# Nanobody substitutions against a bacterial NTP pyrophosphohydrolase

Target, a bacterial NTP pyrophosphohydrolase: MEENYIKRIRSLVGNEYIMVNATAVVIVNDSGEVLLEKRSDNNLWGLPGGLMELNETIKEAAIREVKEETNLDVCLTRFIGVFSNPFMRWKELDYAKVFTFAFTAKVIGGELKINDHESLEMKYFAYEELPPLHSIDTIEIIEQYYNFNKIMIEGEIYDG

Starting nanobody (both chains numbered sequentially): QVQLVESGGGLVQAGGSLRLSCAASGSTISDYYIGWYRQAPGKERELVAAITIGGLRLYADSVKGRFTISRDNAKNTVYLQMNSLKPEDTAVYYCNFVDRYPRGPNEEDYQYWGKGTPVTVSS

Modelled complex:
Amino acid sequence: MEENYIKRIRSLVGNEYIMVNATAVVIVNDSGEVLLEKRSDNNLWGLPGGLMELNETIKEAAIREVKEETNLDVCLTRFIGVFSNPFMRWKELDYAKVFTFAFTAKVIGGELKINDHESLEMKYFAYEELPPLHSIDTIEIIEQYYNFNKIMIEGEIYDG
Amino acid sequence: QVQLVESGGGLVQAGGSLRLSCAASGSTISDYYIGWYRQAPGKERELVAAITIGGLRLYADSVKGRFTISRDNAKNTVYLQMNSLKPEDTAVYYCNFVDRYPRGPNEEDYQYWGKGTPVTVSS
Repeated sequence: MEENYIKRIRSLVGNEYIMVNATAVVIVNDSGEVLLEKRSDNNLWGLPGGLMELNETIKEAAIREVKEETNLDVCLTRFIGVFSNPFMRWKELDYAKVFTFAFTAKVIGGELKINDHESLEMKYFAYEELPPLHSIDTIEIIEQYYNFNKIMIEGEIYDG
Repeated sequence: QVQLVESGGGLVQAGGSLRLSCAASGSTISDYYIGWYRQAPGKERELVAAITIGGLRLYADSVKGRFTISRDNAKNTVYLQMNSLKPEDTAVYYCNFVDRYPRGPNEEDYQYWGKGTPVTVSS
């Protein structure tokens, strides 16, 4: 596997404060519960998704991350918005501002299973019973999905 | 200039209740994601409860059904109602306010912490 984009950028700039892009995908079951994964790196829950690579479009990254992490084949159905985490840390010395493009998706194939070594558990949660989430932007994505029918851009509803 | 002052901690017997308060000055609480954290001796600080700008309430598994976070915008104050307290709830409790869209790149540009209020639950 080729070295990923974030590793490449860090080899060039070290611990500088940088900007990166990610995707996140809201997948719900017939009961309206959202699929979350428990991350092995922090034991907190998040949406399927991850950092983008240079050789893919935003939507391709979203679909790829879902397949890699959950084994589900999805098609994206709605753009939820753009969400940011201004102070994400991967390691004690690294930090970045992360812009996340969030989508809803419909399952079109595959069978849900833990598909990479970075996930400890996957589970559907009711909105009223959400566990502690790894980031505030993940909270905002889920809130936007359940409570609003409009695109959100960094805390502002966009009605374009 | 945002300042957070916690109160309401103390000594309580197991099974008892306490209500923690976090009074804010220098800003309006409805603009923030707000959390209560706790830190027991020798342990890392952990999230106990949070309330989002939109009013969604989140709880650690260890406190679900026993603790309730709430806010009173008129008093600019956030509360943590702690019921059915257990000895393992003993900790210093901190409130935390997060500015989602700060103007600077540093951690202190986007969040504020209170000084903490100790809670001791005796068996």

All structures and binding outcomes here were predicted from modelled interfaces, not measured.

## 1. Leu56 to Tyr

Against the target, the Leu56 to Tyr mutant was predicted to perform worse than the starting design, which remained the working design. Leu56, in CDR2, had packed against the target's Tyr127 and Glu143. The mutant could not be placed reliably, so crowding by the larger ring was only a possible explanation.

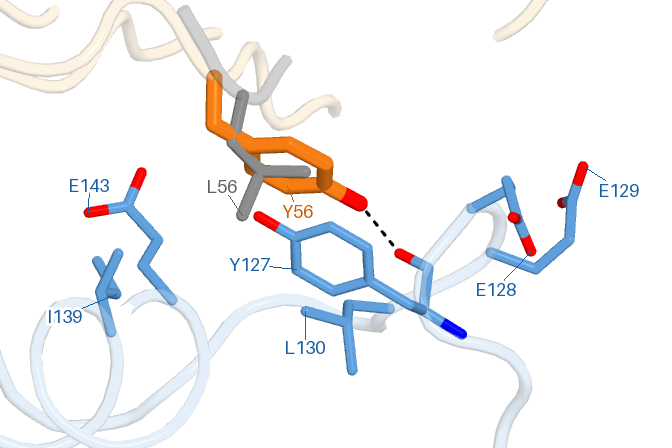
Leu56 to Tyr near the target's Tyr127 and Glu143, with the old side chain gray, the new one orange and target residues blue. Only one of the repeated predictions is pictured each time, with dashes for its possible hydrogen bonds; some don't hold up in repeat predictions, and the text doesn't count them.

## 2. Pro105 to Lys

With Pro105 changed to Lys, engagement with the target likely intensified, and this mutant became the working design. Both side chains at this CDR3 position rested against the target's Tyr17, so the contacts did not explain the gain. Removing proline may have relaxed the loop.

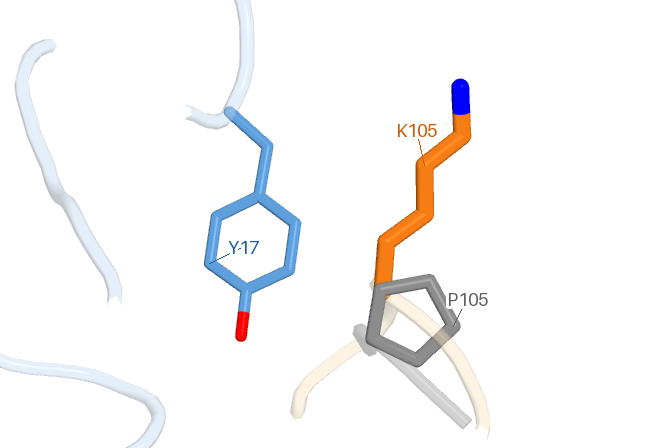
Pro105 to Lys beside the target's Tyr17.

## 3. Arg100 to Ile

The binder with Arg100 changed to Ile was a weaker predicted hit than the working design. In CDR3, Arg100 had hydrogen-bonded to the backbone of the target's Ser84, packed on Ile136 and formed a salt bridge with Glu140. Isoleucine kept only the packing. The binder's Tyr101 gained a hydrogen bond to Glu140, but this apparently could not make up for a nonpolar side chain at a partly polar site.

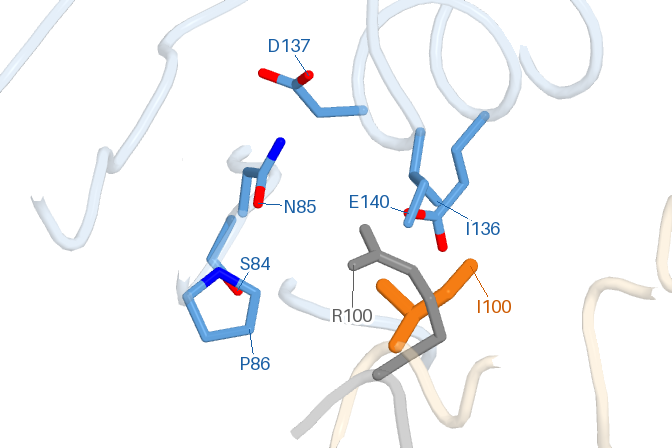
Arg100 to Ile among the target's Ser84, Ile136 and Glu140.

## 4. Val98 to Leu

Substituting Leu for Val98 in CDR3 decreased predicted affinity, and the change was dropped. Both residues touched the target's Ile136, so the extra carbon found no new partner. CDR2 gained some packing while the binder's Lys105 left the target's Tyr17, suggesting a shifted fit without clearly explaining the loss.

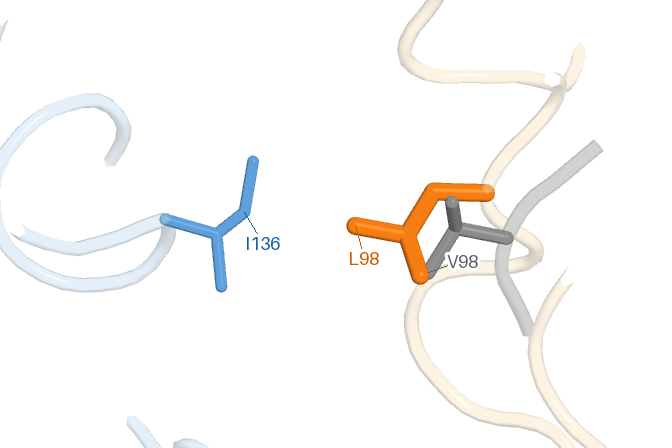
Val98 to Leu beside the target's Ile136.

## 5. Leu58 to Phe

The Leu58 to Phe mutant was predicted to perform worse than the working design and was set aside. Leu58, in CDR2, had packed on the target's Ile139, and the ring reached Leu130 and Leu133 as well. Wider contact did not help, perhaps because a rigid aromatic group fitted this hydrophobic patch poorly.

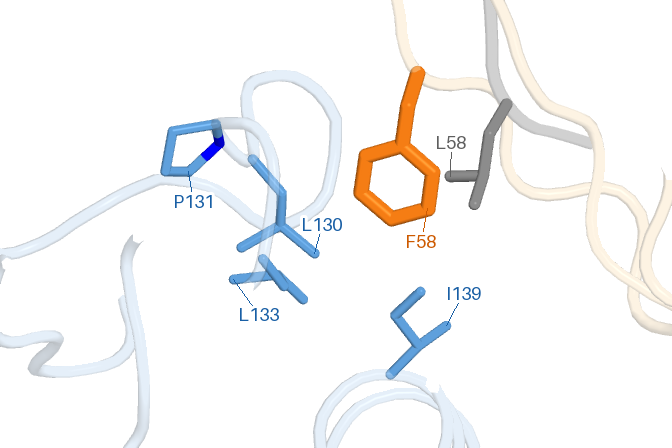
Leu58 to Phe near the target's Leu130, Leu133 and Ile139.

## 6. Tyr101 to Arg

With Tyr101 changed to Arg, engagement likely faded sharply, and tyrosine was retained. This CDR3 residue had packed against the target's Glu154 and Gly155 and hydrogen-bonded to the backbone of both. The mutant had no dependable binding pose. A flexible, charged chain may have been a poor replacement for a flat ring against this loop.

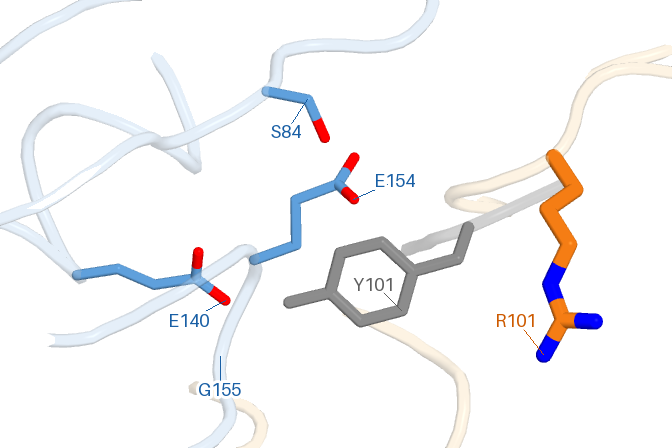
Tyr101 to Arg near the target's Glu140, Glu154 and Gly155.

## 7. Leu56 to Ile

Changing Leu56 to Ile gave a much weaker predicted hit, which was discarded. In the working design, Leu56 packed on the target's Glu143 and made a backbone hydrogen bond to it. As with tyrosine, the mutant's placement was uncertain. Isoleucine matches leucine in size but branches nearer the backbone, so this position seemed sensitive to shape.

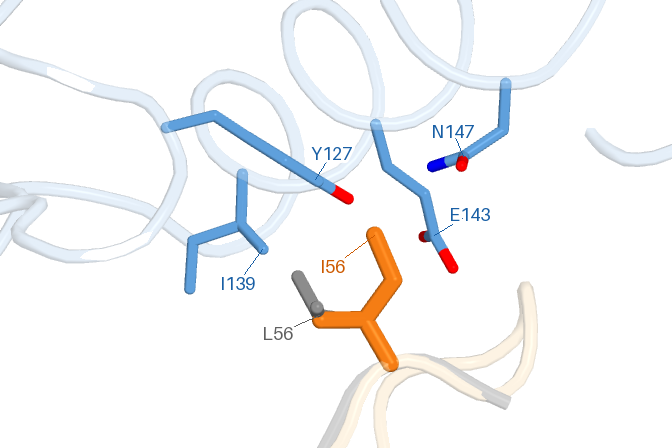
Leu56 to Ile, laid onto the earlier design's pose, near the target's Tyr127 and Glu143.

## 8. Tyr33 to Asp

Introducing Asp in place of Tyr33 greatly decreased predicted affinity, and the working design stood. The CDR1 tyrosine had covered Ile136 and Ile139 on a target helix. No trustworthy pose emerged for the mutant. Aspartate probably removed that hydrophobic cover while bringing negative charge toward a helix already carrying Asp137, Glu140 and Glu143.

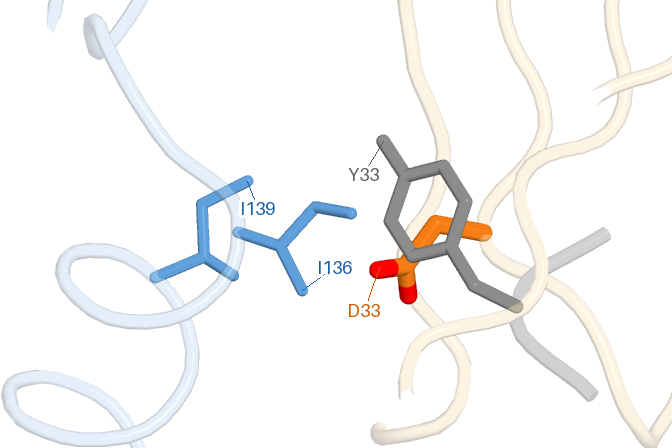
Tyr33 to Asp beside the target's Ile136 and Ile139.

## 9. Arg100 to Asn

The Arg100 to Asn mutant was predicted to perform on par with the working design and was not adopted. Asparagine kept the hydrogen bond to the target's Ser84 backbone but lost the Ile136 packing and Glu140 salt bridge. Elsewhere, the binder's Tyr33 gained contacts with Glu140 and Glu143, while Tyr101 lost its backbone bonds to the target. Compared with isoleucine, this suggested that the Ser84 bond mattered more than the charge, although the other shifts blurred the comparison.

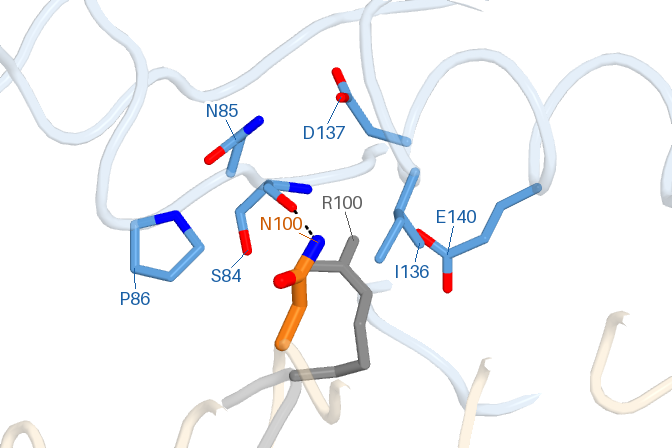
Arg100 to Asn among the target's Ser84, Ile136 and Glu140.

## 10. Leu58 to Ile

With Leu58 changed to Ile, engagement likely intensified, and this became the working design. Isoleucine kept the contact with the target's Ile139 and added Pro131 and Pro132. The binder's framework Leu47 also met Pro132, and Thr52 packed on Glu143, although Pro102 and Lys105 lost their contacts. The altered branching appeared to suit the target's proline-containing loop better than leucine or phenylalanine had.

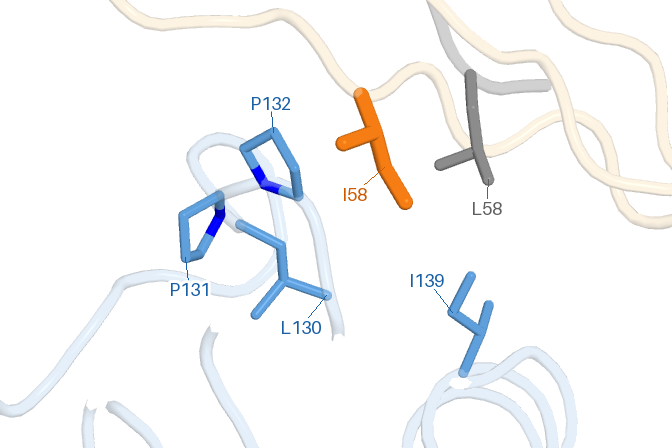
Leu58 to Ile against the target's Pro131, Pro132 and Ile139.

## 11. Tyr59 to Val

The binder with Tyr59 changed to Val was a far weaker predicted hit and was not kept. This CDR2 tyrosine had only grazed the target's Leu130 and Pro132, and valine grazed Pro132 alone. However, the binder's Ile58 lost its packing on Pro131, and Thr52 its packing on Glu143. Tyr59 may therefore have worked indirectly, by supporting CDR2.

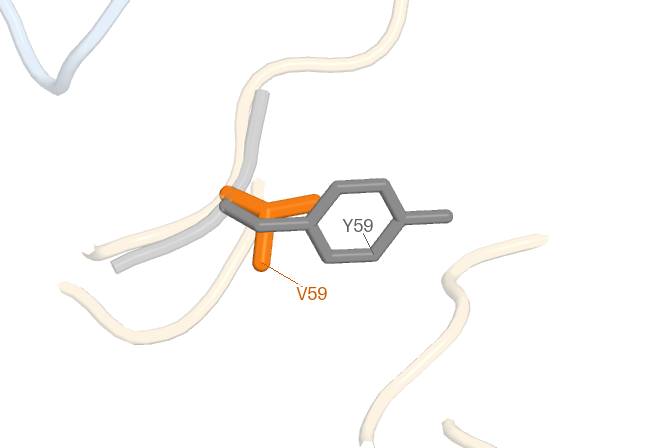
Tyr59 to Val, with no target residue close enough to be drawn.

## 12. Tyr101 to Arg

Introducing Arg at Tyr101, now alongside Ile58, decreased predicted affinity, so tyrosine stayed. This time arginine formed a salt bridge with the target's Glu156, but it gave up the packing and backbone hydrogen bonds at Glu154 and Gly155. The charge pair seemed worth less than the ring's close fit.

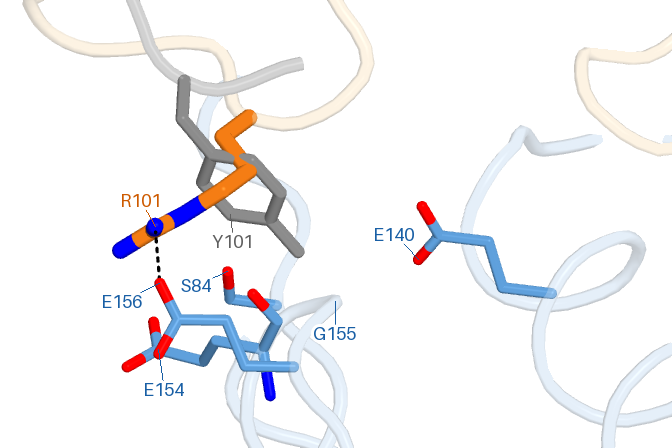
Tyr101 to Arg near the target's Glu154, Gly155 and Glu156.

## 13. Ile58 to Val

The Ile58 to Val mutant was predicted to perform far worse than the working design, which kept isoleucine. Firm packing on the target's Pro131, Pro132 and Ile139 gave way to glancing contact with Leu130 and the two prolines. Valine branches like isoleucine but is one carbon shorter, so reach evidently mattered as well as shape.

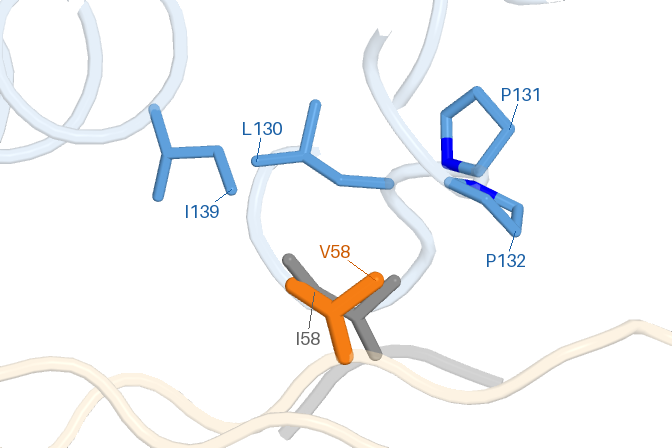
Ile58 to Val near the target's Pro131, Pro132 and Ile139.

## 14. Glu107 to Arg

With Glu107 changed to Arg, engagement likely remained steady, and the substitution was not carried forward. Both CDR3 side chains packed on the target's Phe87, but a salt bridge with Arg89 became a close approach of like charges. The salt bridge may have contributed little, or a new hydrogen bond from the binder's Tyr101 to Glu140 may have offset its loss.

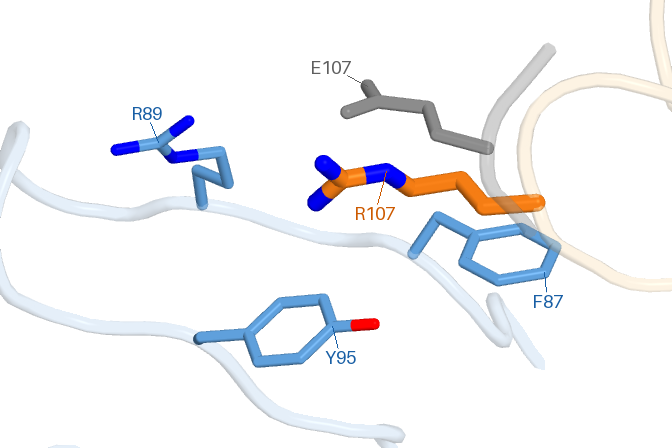
Glu107 to Arg near the target's Phe87 and Arg89.

## 15. Tyr110 to Asn

Changing Tyr110 to Asn produced a much weaker predicted hit, which was dropped. The CDR3 tyrosine had lain against the target's Pro86 and Phe87, whereas asparagine reached only Phe87. Although the binder's Pro102 regained contact with Pro86, a small polar amide was probably poor cover for two nonpolar rings.

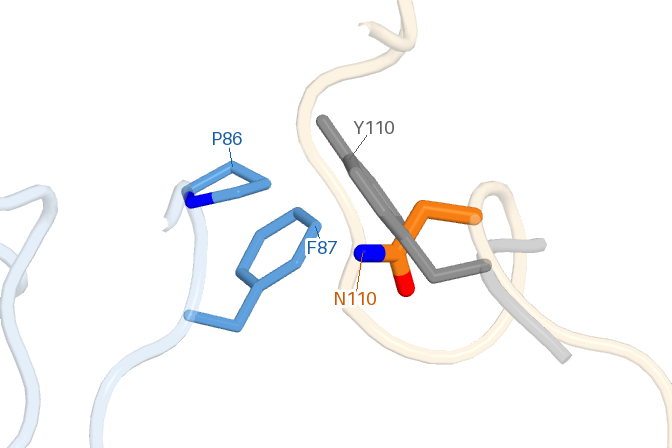
Tyr110 to Asn beside the target's Pro86 and Phe87.

## 16. Thr52 to Asn

Substituting Asn for Thr52 in CDR2 greatly decreased predicted affinity, and threonine was retained. It had both hydrogen-bonded to and packed against the target's Glu143. The mutant's position on the target was unresolved. Asparagine can also donate hydrogen bonds, but it may have lacked the compact geometry this site needed.

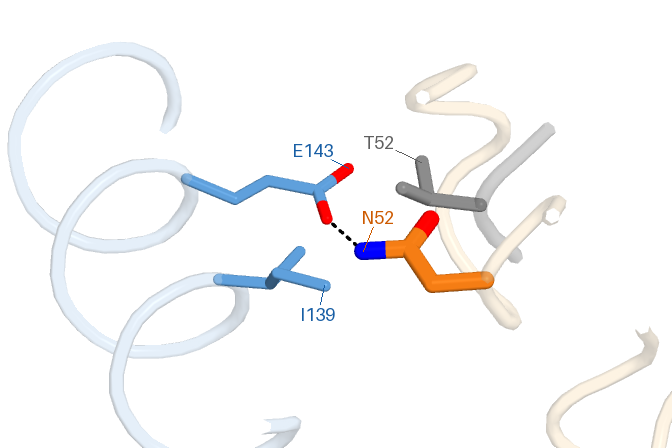
Thr52 to Asn near the target's Ile139 and Glu143.

## 17. Arg103 to Pro

The Arg103 to Pro mutant was predicted to perform better than the working design and replaced it. Neither residue made consistent contact with the target from this CDR3 position. Nearby, the binder's Arg100 gained packing on Asp137, and Tyr101 both packed on and hydrogen-bonded to Glu140. Proline may have stiffened the loop in a shape that presented these neighbours well.

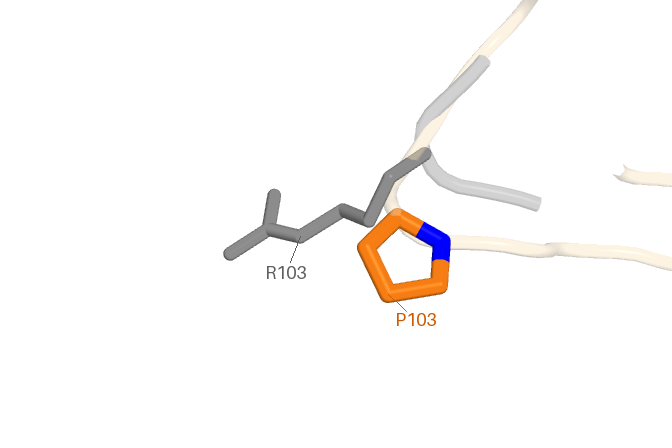
Arg103 to Pro, with no target residue close enough to be drawn.

## 18. Thr52 to Asn

With Thr52 changed to Asn in the design carrying Pro103, engagement again likely faded sharply, and the working design stood. Threonine had still been hydrogen-bonding to and packing on the target's Glu143, and the mutant again lacked a reliable pose. The repeat supported a specific preference for threonine over asparagine here.

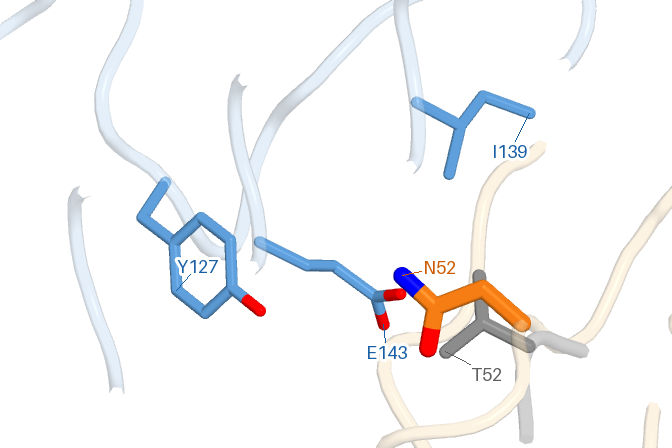
Thr52 to Asn, laid onto the earlier design's pose, near the target's Ile139 and Glu143.

## The final design and what the target wants

The best design, from mutant 17, carried Pro105 to Lys, Leu58 to Ile and Arg103 to Pro. It was predicted to bind far better than the starting nanobody, with a confidently modelled interface.

Final sequence: QVQLVESGGGLVQAGGSLRLSCAASGSTISDYYIGWYRQAPGKERELVAAITIGGLRIYADSVKGRFTISRDNAKNTVYLQMNSLKPEDTAVYYCNFVDRYPPGKNEEDYQYWGKGTPVTVSS

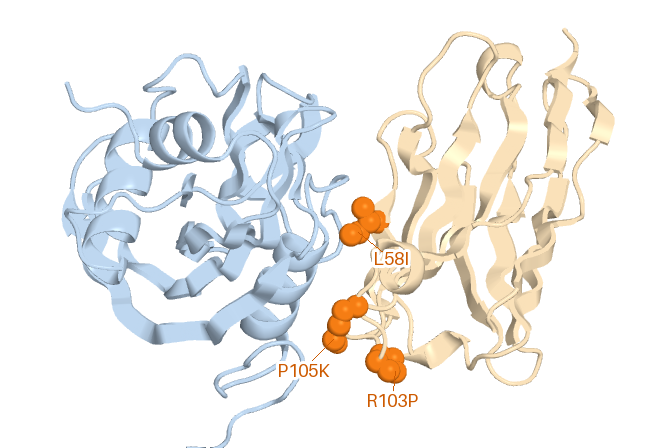
The final complex, with the target pale blue, the binder pale orange and the side chains that differ from the start as orange spheres.

Along the target helix bearing Ile136, Ile139, Glu140 and Glu143, the predictions favored nonpolar cover combined with well-placed hydrogen bonds. The binder's Tyr33 supplied both, and Thr52 bonded to Glu143. Position 100 appeared to need a donor for the target's Ser84 backbone, with Arg or Asn serving. Leucine was preferred at 56, against the target's Tyr127, and valine at 98.

On the surrounding target loops, the predictions favored isoleucine at binder position 58 to span Pro131, Pro132 and Ile139, tyrosine at 101 against Glu154 and Gly155, and tyrosine at 110 over Pro86 and Phe87. Away from firm contacts, Tyr59, Pro103 and Lys105 were preferred, possibly through their effects on loop shape. Position 107 tolerated either charge tested.

The predictions argued against trading the interface tyrosines for charged or small polar residues, enlarging positions 56, 58 or 98, shortening 58, or placing Asn at 52 or Ile at 56 or 100. Extra contacts or a new salt bridge did not by themselves mean better predicted binding.